# Designing a minibinder for a clostridial core-binding domain protein

The target is a core-binding (CB) domain-containing protein from Clostridia.

Target sequence: MAQKTNYTKNGNEYYRVTATIGRDSEGKLIRKEFYGKGKKEAEAKRDEYLNGIKNGLNIDFKDVILGELMRTWLFEVVKVSRKPSTFARYEGLYRNYIKDSELYGLKISLIKSIQIQRYYNKLYQEGKSSKTIKTLNKFLKTFFNYAVD

Starting binder: GRLLRILMKRQARNIYEYYAEQVNPAFQREMDRILDLADRDFDAFIRAYARFADDVERNPARYLDLPDGEPSPAQRELIAIMARSADSQLQFL

Predicted structure:
Amino acid sequence: MAQKTNYTKNGNEYYRVTATIGRDSEGKLIRKEFYGKGKKEAEAKRDEYLNGIKNGLNIDFKDVILGELMRTWLFEVVKVSRKPSTFARYEGLYRNYIKDSELYGLKISLIKSIQIQRYYNKLYQEGKSSKTIKTLNKFLKTFFNYAVD
Amino acid sequence: GRLLRILMKRQARNIYEYYAEQVNPAFQREMDRILDLADRDFDAFIRAYARFADDVERNPARYLDLPDGEPSPAQRELIAIMARSADSQLQFL
């Protein structure tokens, strides 16, 4: 198989592939573009995008987990509605204390305060200050107040 | 709450985007109308989406270009996924 480029932009050569992602107001198909240094790289990016969408199509909203819902809140609510410094603080707390934690995978519909308290106790045993845990608790309460509505 | 509303609207859009080649302009018009409701009246969005999912299932020729008069495997996936999504959303009315 020949792996040639088929697209040039600003003097750089790429391989471009597309995927259909909808229709415009006139009914014409809208396409998303994916680029690679060759055909295989471009197609891998396209296929990764499409597979990611397909894997997410069967979400039962009772099964939504804290980590994913909090990411949605941060990037679609806090980032666009609050000061950049507020977003940066909240994103840091998420990245440092939620993203890789046992809280990440908890179902929103089933979360109990004891699970969160156990996590705080673990952080305390690992040497985190009471001030840090208090800050994290205020952050989590802000999130839950928004999520519960 | 508000975050689940964002996710529900996003899922409806993602389903449409993934199956965009399987649907006709009538489907597009209904999806555009229903997604606009999500910004103004989310309960109306949930009800309209459920009615639309049911209408696609019962009257697929209205919204899908059917090969040989029957839904393709991909179109059957679309119908099933929309029905499941609608059922999940209705639990939050």

Every structure, gain, loss and tie described here is computed rather than measured.

## Design 1: glutamine 11 to methionine, glutamate 17 to leucine, glutamate 77 to tryptophan

How do these hydrophobic edits in helices 1 and 4 fare?

Result: The modelled interface deteriorates, so the starting binder remains the current lead. Binder Met11 cannot replace glutamine's hydrogen bonds to the target backbone at Leu57 and Ile59. Binder Leu17 still meets target Ile21, while binder Trp77 finds no lasting partner. No single edit can be blamed.

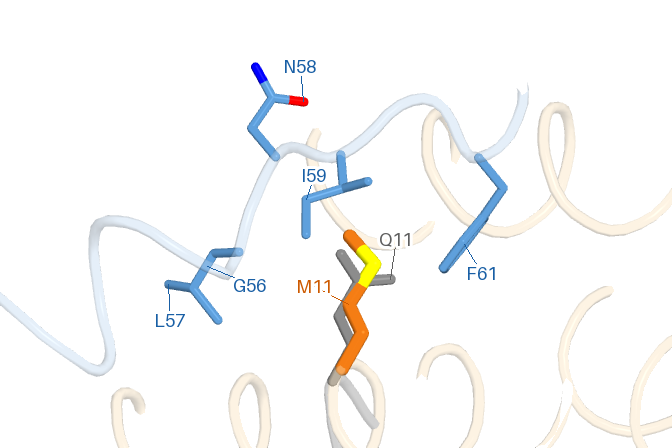
Glutamine 11 (gray) to methionine (orange), with target Leu57, Ile59 and Phe61 in blue. Dashes in these pictures mark polar contacts in a single prediction; some don't hold up in repeat predictions, and the text doesn't count them.

## Design 2: asparagine 14 to phenylalanine

What does a ring do midway along helix 1?

Result: It is predicted to destabilize the complex. Both side chains only graze target Leu57, so the contacts leave this unexplained.

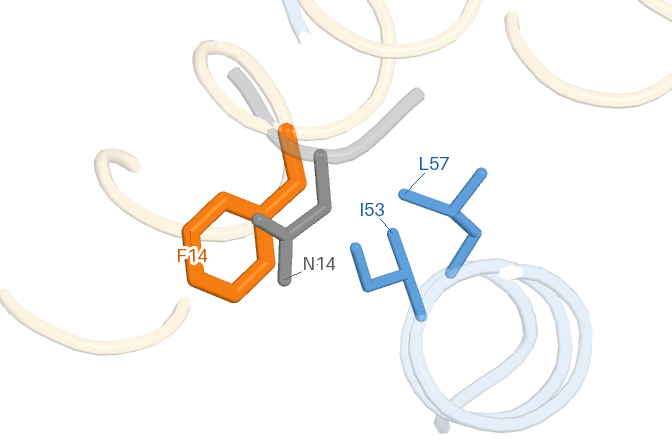
Asparagine 14 to phenylalanine, near target Ile53 and Leu57.

## Design 3: methionine 8 to valine, isoleucine 81 to methionine

What follows from reshaping hydrophobic residues in helices 1 and 4?

Result: The modelled interface deteriorates sharply. The original residues rest against target Phe61 and Leu57, respectively. The edited binder cannot be placed reliably, leaving its contacts unknown.

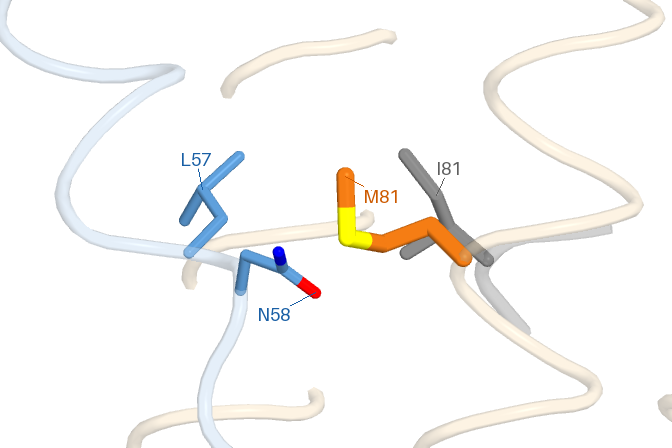
Isoleucine 81 to methionine, near target Leu57 and Asn58.

## Design 4: glutamine 11 to phenylalanine, glutamine 28 to aspartate

How do a ring in helix 1 and an acid in helix 2 fare?

Result: Predicted stability is about unchanged, and neither edit is kept. Binder Phe11 trades hydrogen bonds for packing against target Leu57 and Ile59, while binder Asp28 gains a salt bridge to target Arg23. Gains and losses may cancel.

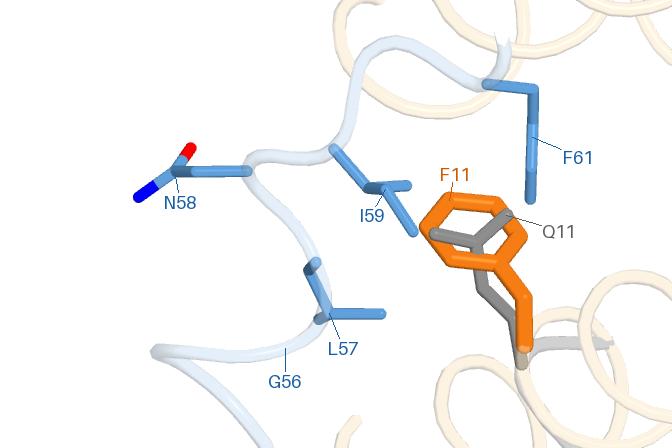
Glutamine 11 to phenylalanine, beside target Leu57, Ile59 and Phe61.

## Design 5: isoleucine 15 to histidine

Does a polar ring suit this helix 1 position?

Result: The modelled interface deteriorates. Histidine keeps the contact with target Leu57 and adds a hydrogen bond to its backbone, but isoleucine probably suits that hydrophobic neighbour better.

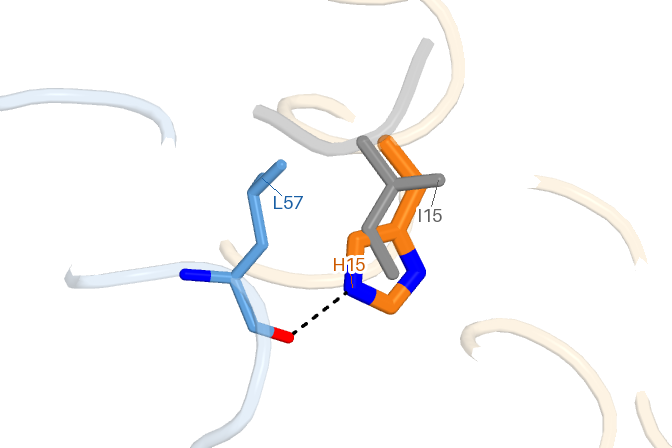
Isoleucine 15 to histidine, beside target Leu57.

## Design 6: arginine 2 to tyrosine, tyrosine 18 to phenylalanine

What happens with edits toward both ends of helix 1?

Result: The modelled interface improves, making this the current lead. Binder Tyr2 keeps target Tyr146, hydrogen-bonds to it backbone to backbone and reaches target Val77. Binder Phe18 retains target Leu50, Ile53, Lys54 and Leu57, a largely nonpolar patch that may prefer a ring without a hydroxyl. Either edit could contribute.

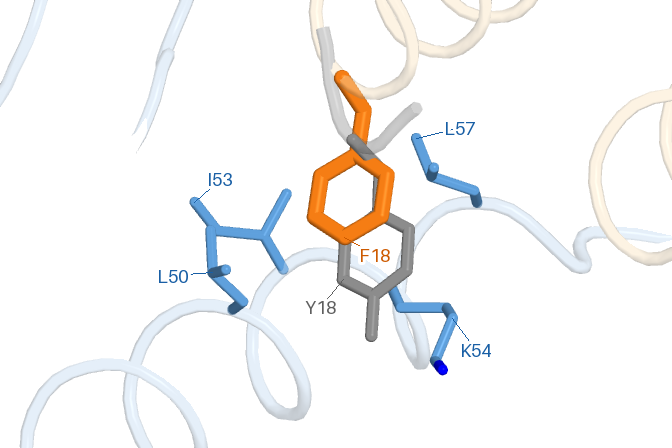
Tyrosine 18 to phenylalanine, among target Leu50, Ile53, Lys54 and Leu57.

## Design 7: phenylalanine 18 to histidine

How does a smaller, polar ring compare?

Result: Histidine is predicted to destabilize the complex. Of those four target residues it retains only Leu57, suggesting that it covers the patch poorly.

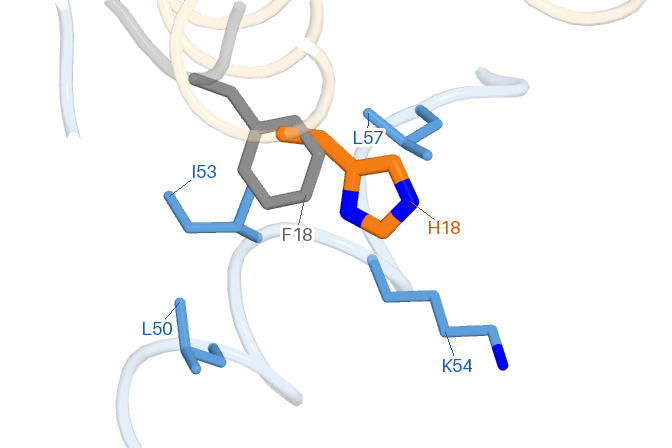
Phenylalanine 18 to histidine, with target Leu50, Ile53, Lys54 and Leu57.

## Design 8: glutamine 11 to asparagine, asparagine 14 to phenylalanine, aspartate 65 to asparagine

What do these helix 1 and loop edits do together?

Result: They are predicted to stabilize the complex and are all carried forward. The shorter binder Asn11 keeps the hydrogen bond to target Leu57 and packs against target Ile59 instead of bonding to it. Binder Phe14, unfavorable alone, still only brushes target Leu57, and loop position 65 has no stable target contact. The credit cannot be divided.

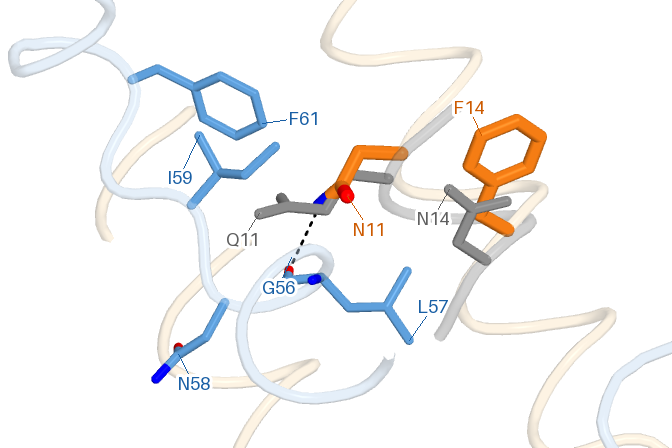
Glutamine 11 to asparagine and asparagine 14 to phenylalanine, near target Leu57, Ile59 and Phe61.

## Design 9: phenylalanine 18 to arginine

Does a long, charged side chain suit this position?

Result: The modelled interface deteriorates greatly. Phenylalanine touches target Ile21, Leu50, Ile53, Lys54 and Leu57, whereas arginine merely skims the last. Its charge probably fits this patch poorly.

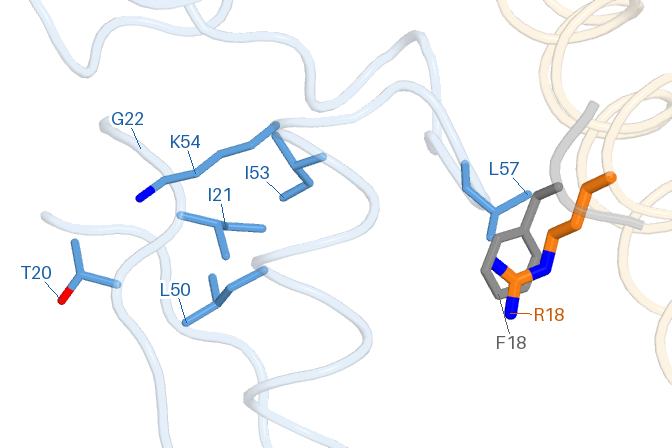
Phenylalanine 18 to arginine, with target Ile21, Leu50, Ile53, Lys54 and Leu57.

## Design 10: leucine 3 to methionine

What does an unbranched chain do early in helix 1?

Result: The edit is predicted to destabilize the complex. On the target, methionine keeps Leu69, Trp73, Tyr146 and Ala147 and gains Thr72 and Val77, but loses Phe143. Leucine's branched shape may fit better.

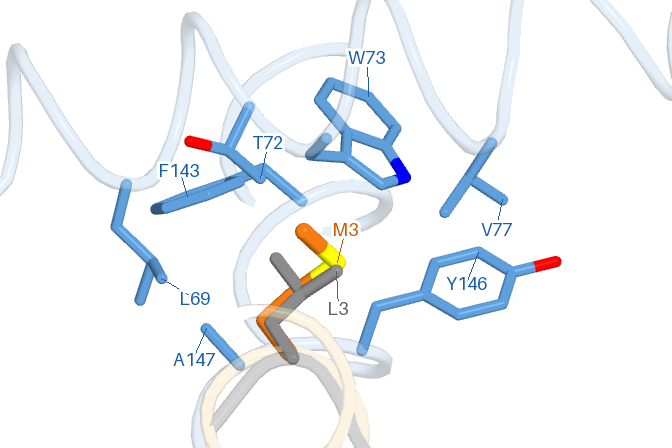
Leucine 3 to methionine, with target Leu69, Trp73, Phe143 and Tyr146.

## Design 11: isoleucine 6 to tryptophan

How does a bulky ring fare one turn further along?

Result: The modelled interface improves, and this design becomes the current lead. Isoleucine touches target Glu76, while tryptophan also spans target Thr72 and Val77, probably burying more surface.

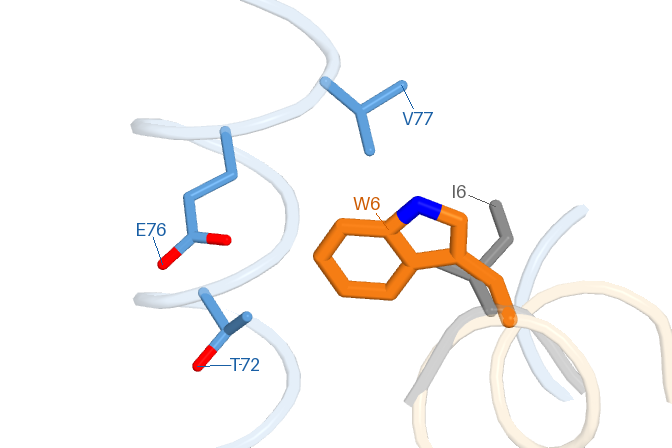
Isoleucine 6 to tryptophan, beside target Thr72, Glu76 and Val77.

## Design 12: glutamate 21 to alanine

What follows from trimming this acid late in helix 1?

Result: The modelled interface holds about level, and the current lead stays. Alanine still touches target Leu29 but loses the hydrogen bond to target Thr20 and the salt bridge to target Arg31. These apparently add little net stability.

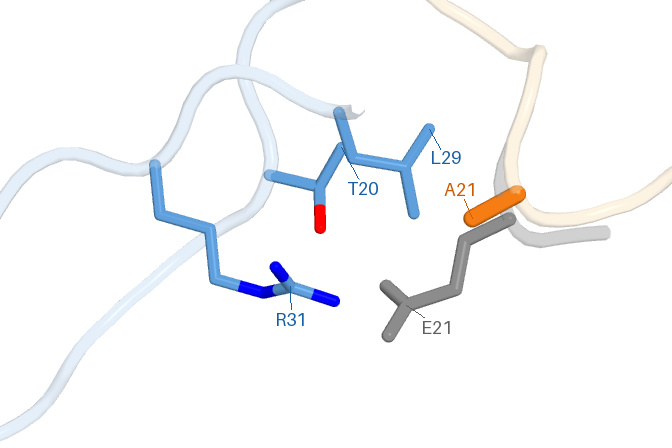
Glutamate 21 to alanine, near target Thr20, Leu29 and Arg31.

## Design 13: asparagine 11 to alanine, glutamate 21 to serine

What if both helix 1 side chains shrink?

Result: The pair is predicted to destabilize the complex strongly. Binder Ala11 keeps target Phe61 but loses target Leu57 and Ile59, hydrogen bond included. Binder Ser21 loses glutamate's partners. Since position 21 tolerates alanine, position 11 is the likelier cause.

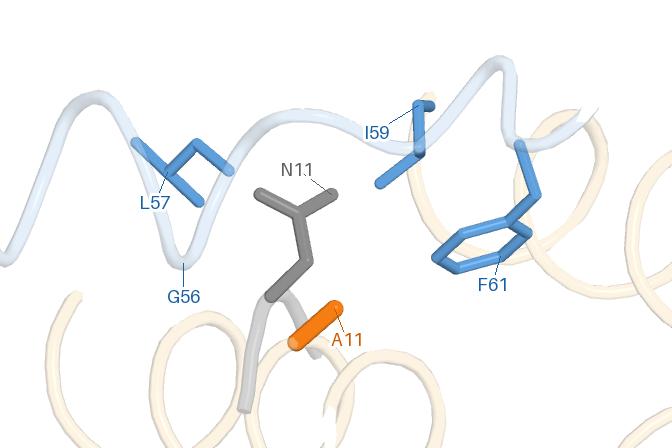
Asparagine 11 to alanine, near target Leu57, Ile59 and Phe61.

## Design 14: arginine 10 to tyrosine, serine 88 to threonine, glutamine 89 to valine

How do a ring in helix 1 and branched residues in helix 4 fare?

Result: The modelled interface deteriorates severely. Binder Tyr10 loses the salt bridge to target Glu76, and binder Thr88 loses hydrogen bonds to target Asp60 and the Phe61 backbone. Binder Val89 still touches target Phe61. The polar losses plausibly matter, though none is isolated.

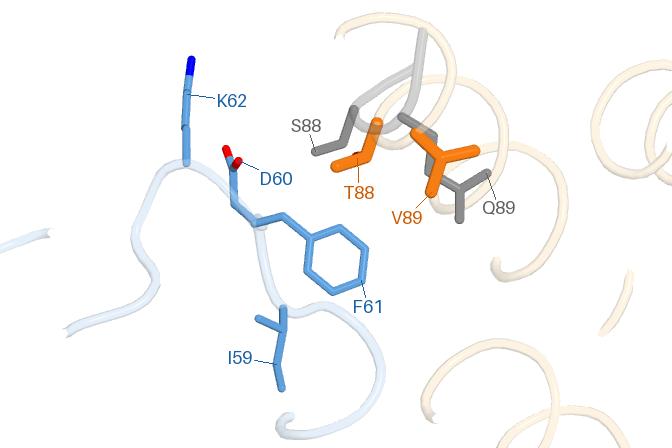
Serine 88 to threonine and glutamine 89 to valine, near target Asp60 and Phe61.

## Design 15: asparagine 11 to glutamine, phenylalanine 14 to serine, asparagine 65 to leucine

What happens when these helix 1 and loop positions change again?

Result: The edits are predicted to destabilize the complex. Binder Gln11 keeps the hydrogen bond to target Leu57, but positions 11 and 14 both lose packing against that residue, a possible cause. Binder Leu65 makes no lasting target contact.

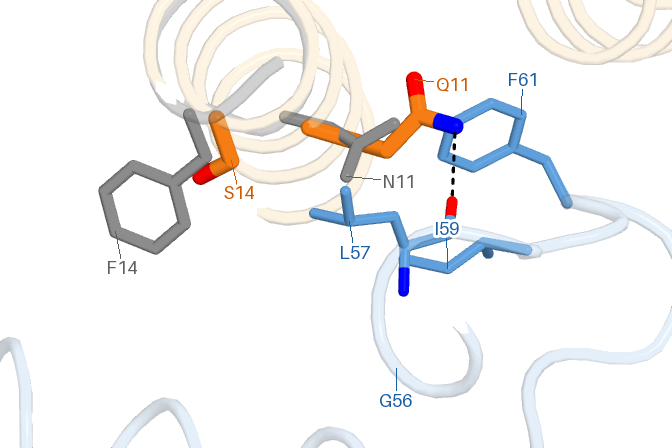
Asparagine 11 to glutamine and phenylalanine 14 to serine, near target Leu57, Ile59 and Phe61.

## Design 16: leucine 7 to isoleucine, isoleucine 15 to tyrosine

How do shifted branching and an added ring in helix 1 compare?

Result: The modelled interface deteriorates steeply. In the current lead, binder Leu7 meets target Phe61 and Val64, and binder Ile15 meets target Leu57. The new complex is too uncertain for its contacts to explain the loss.

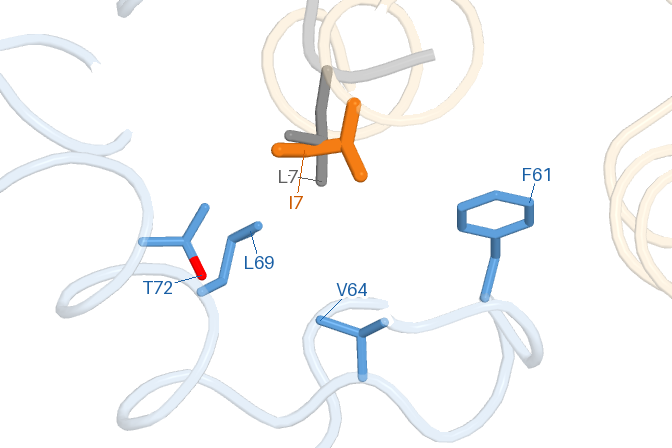
Leucine 7 to isoleucine, with target Phe61, Val64, Leu69 and Thr72.

## Design 17: phenylalanine 18 to tyrosine

What does restoring the hydroxyl do?

Result: It is predicted to destabilize the complex greatly. The ring keeps target Ile53, Lys54 and Leu57 but loses Ile21 and Leu50, perhaps because the hydroxyl is costly to bury. This suggests that phenylalanine contributes to the gain in design 6.

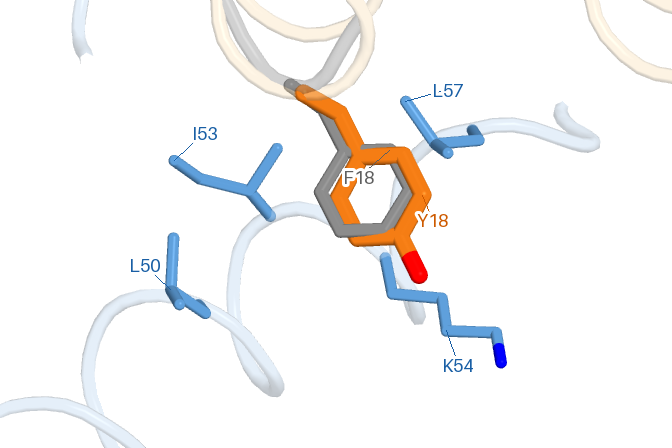
Phenylalanine 18 to tyrosine, with the old binder overlaid on the new pose beside target Leu50, Ile53, Lys54 and Leu57.

## Design 18: tyrosine 2 to arginine, glutamate 21 to glycine, phenylalanine 42 to isoleucine

How do these edits in helices 1 and 3 fare?

Result: The modelled interface deteriorates sharply. Binder Arg2 still meets target Tyr146, while binder Gly21 trades glutamate's contacts for a backbone hydrogen bond to target Ser25. Binder position 42 has no stable target contact either way. Glycine may loosen helix 1, or isoleucine may disturb the fold, but the cause is unresolved.

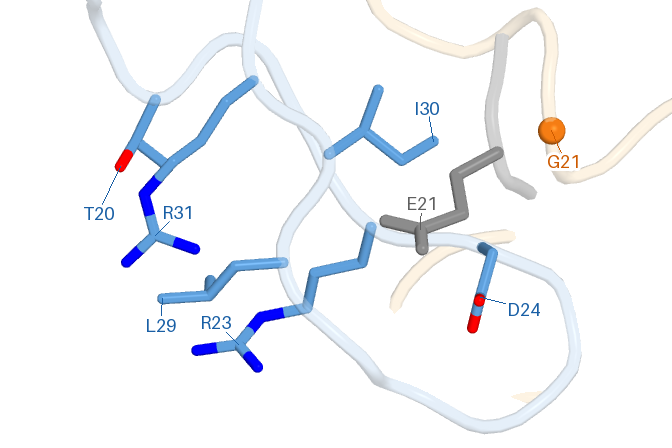
Glutamate 21 to glycine, near target Thr20, Leu29 and Arg31.

## What this target wants from a binder

Design 11 is best overall, with a modelled interface far better than the starting one. It carries Tyr2, Trp6, Asn11, Phe14, Phe18 and Asn65.

Final binder: GYLLRWLMKRNARFIYEFYAEQVNPAFQREMDRILDLADRDFDAFIRAYARFADDVERNPARYLNLPDGEPSPAQRELIAIMARSADSQLQFL

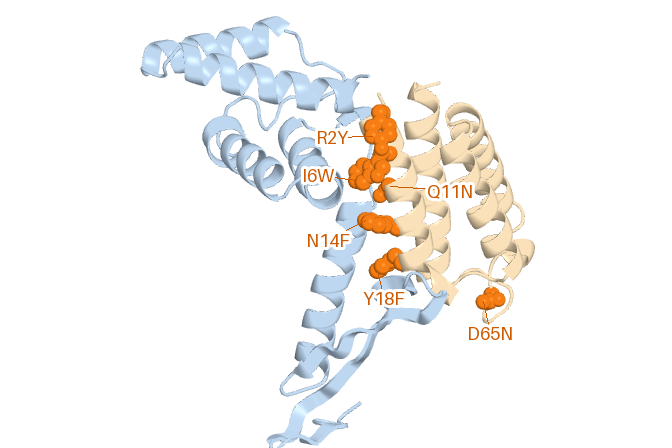
The final complex, with the target pale blue, the binder pale orange and side chains changed from the start as orange spheres.

The predictions favor a largely hydrophobic face on binder helix 1. Single edits support phenylalanine at 18 for the patch around target Leu50 and Ile53, leucine at 3 beside target Trp73, tryptophan at 6 across target Thr72 to Val77, and isoleucine at 15 against target Leu57.

Combined edits suggest, less firmly, a short amide at binder position 11 to hydrogen-bond with the target backbone. They also favor keeping binder Leu7, Met8 and Ile81 for packing, binder Arg10 opposite target Glu76, and binder Ser88 beside target Asp60. Binder position 21 tolerates alanine.

The predictions disfavor polar or charged groups at binder position 18, even a hydroxyl, along with histidine at 15 and methionine at 3. An extra contact or hydrogen bond does not by itself ensure a better modelled interface.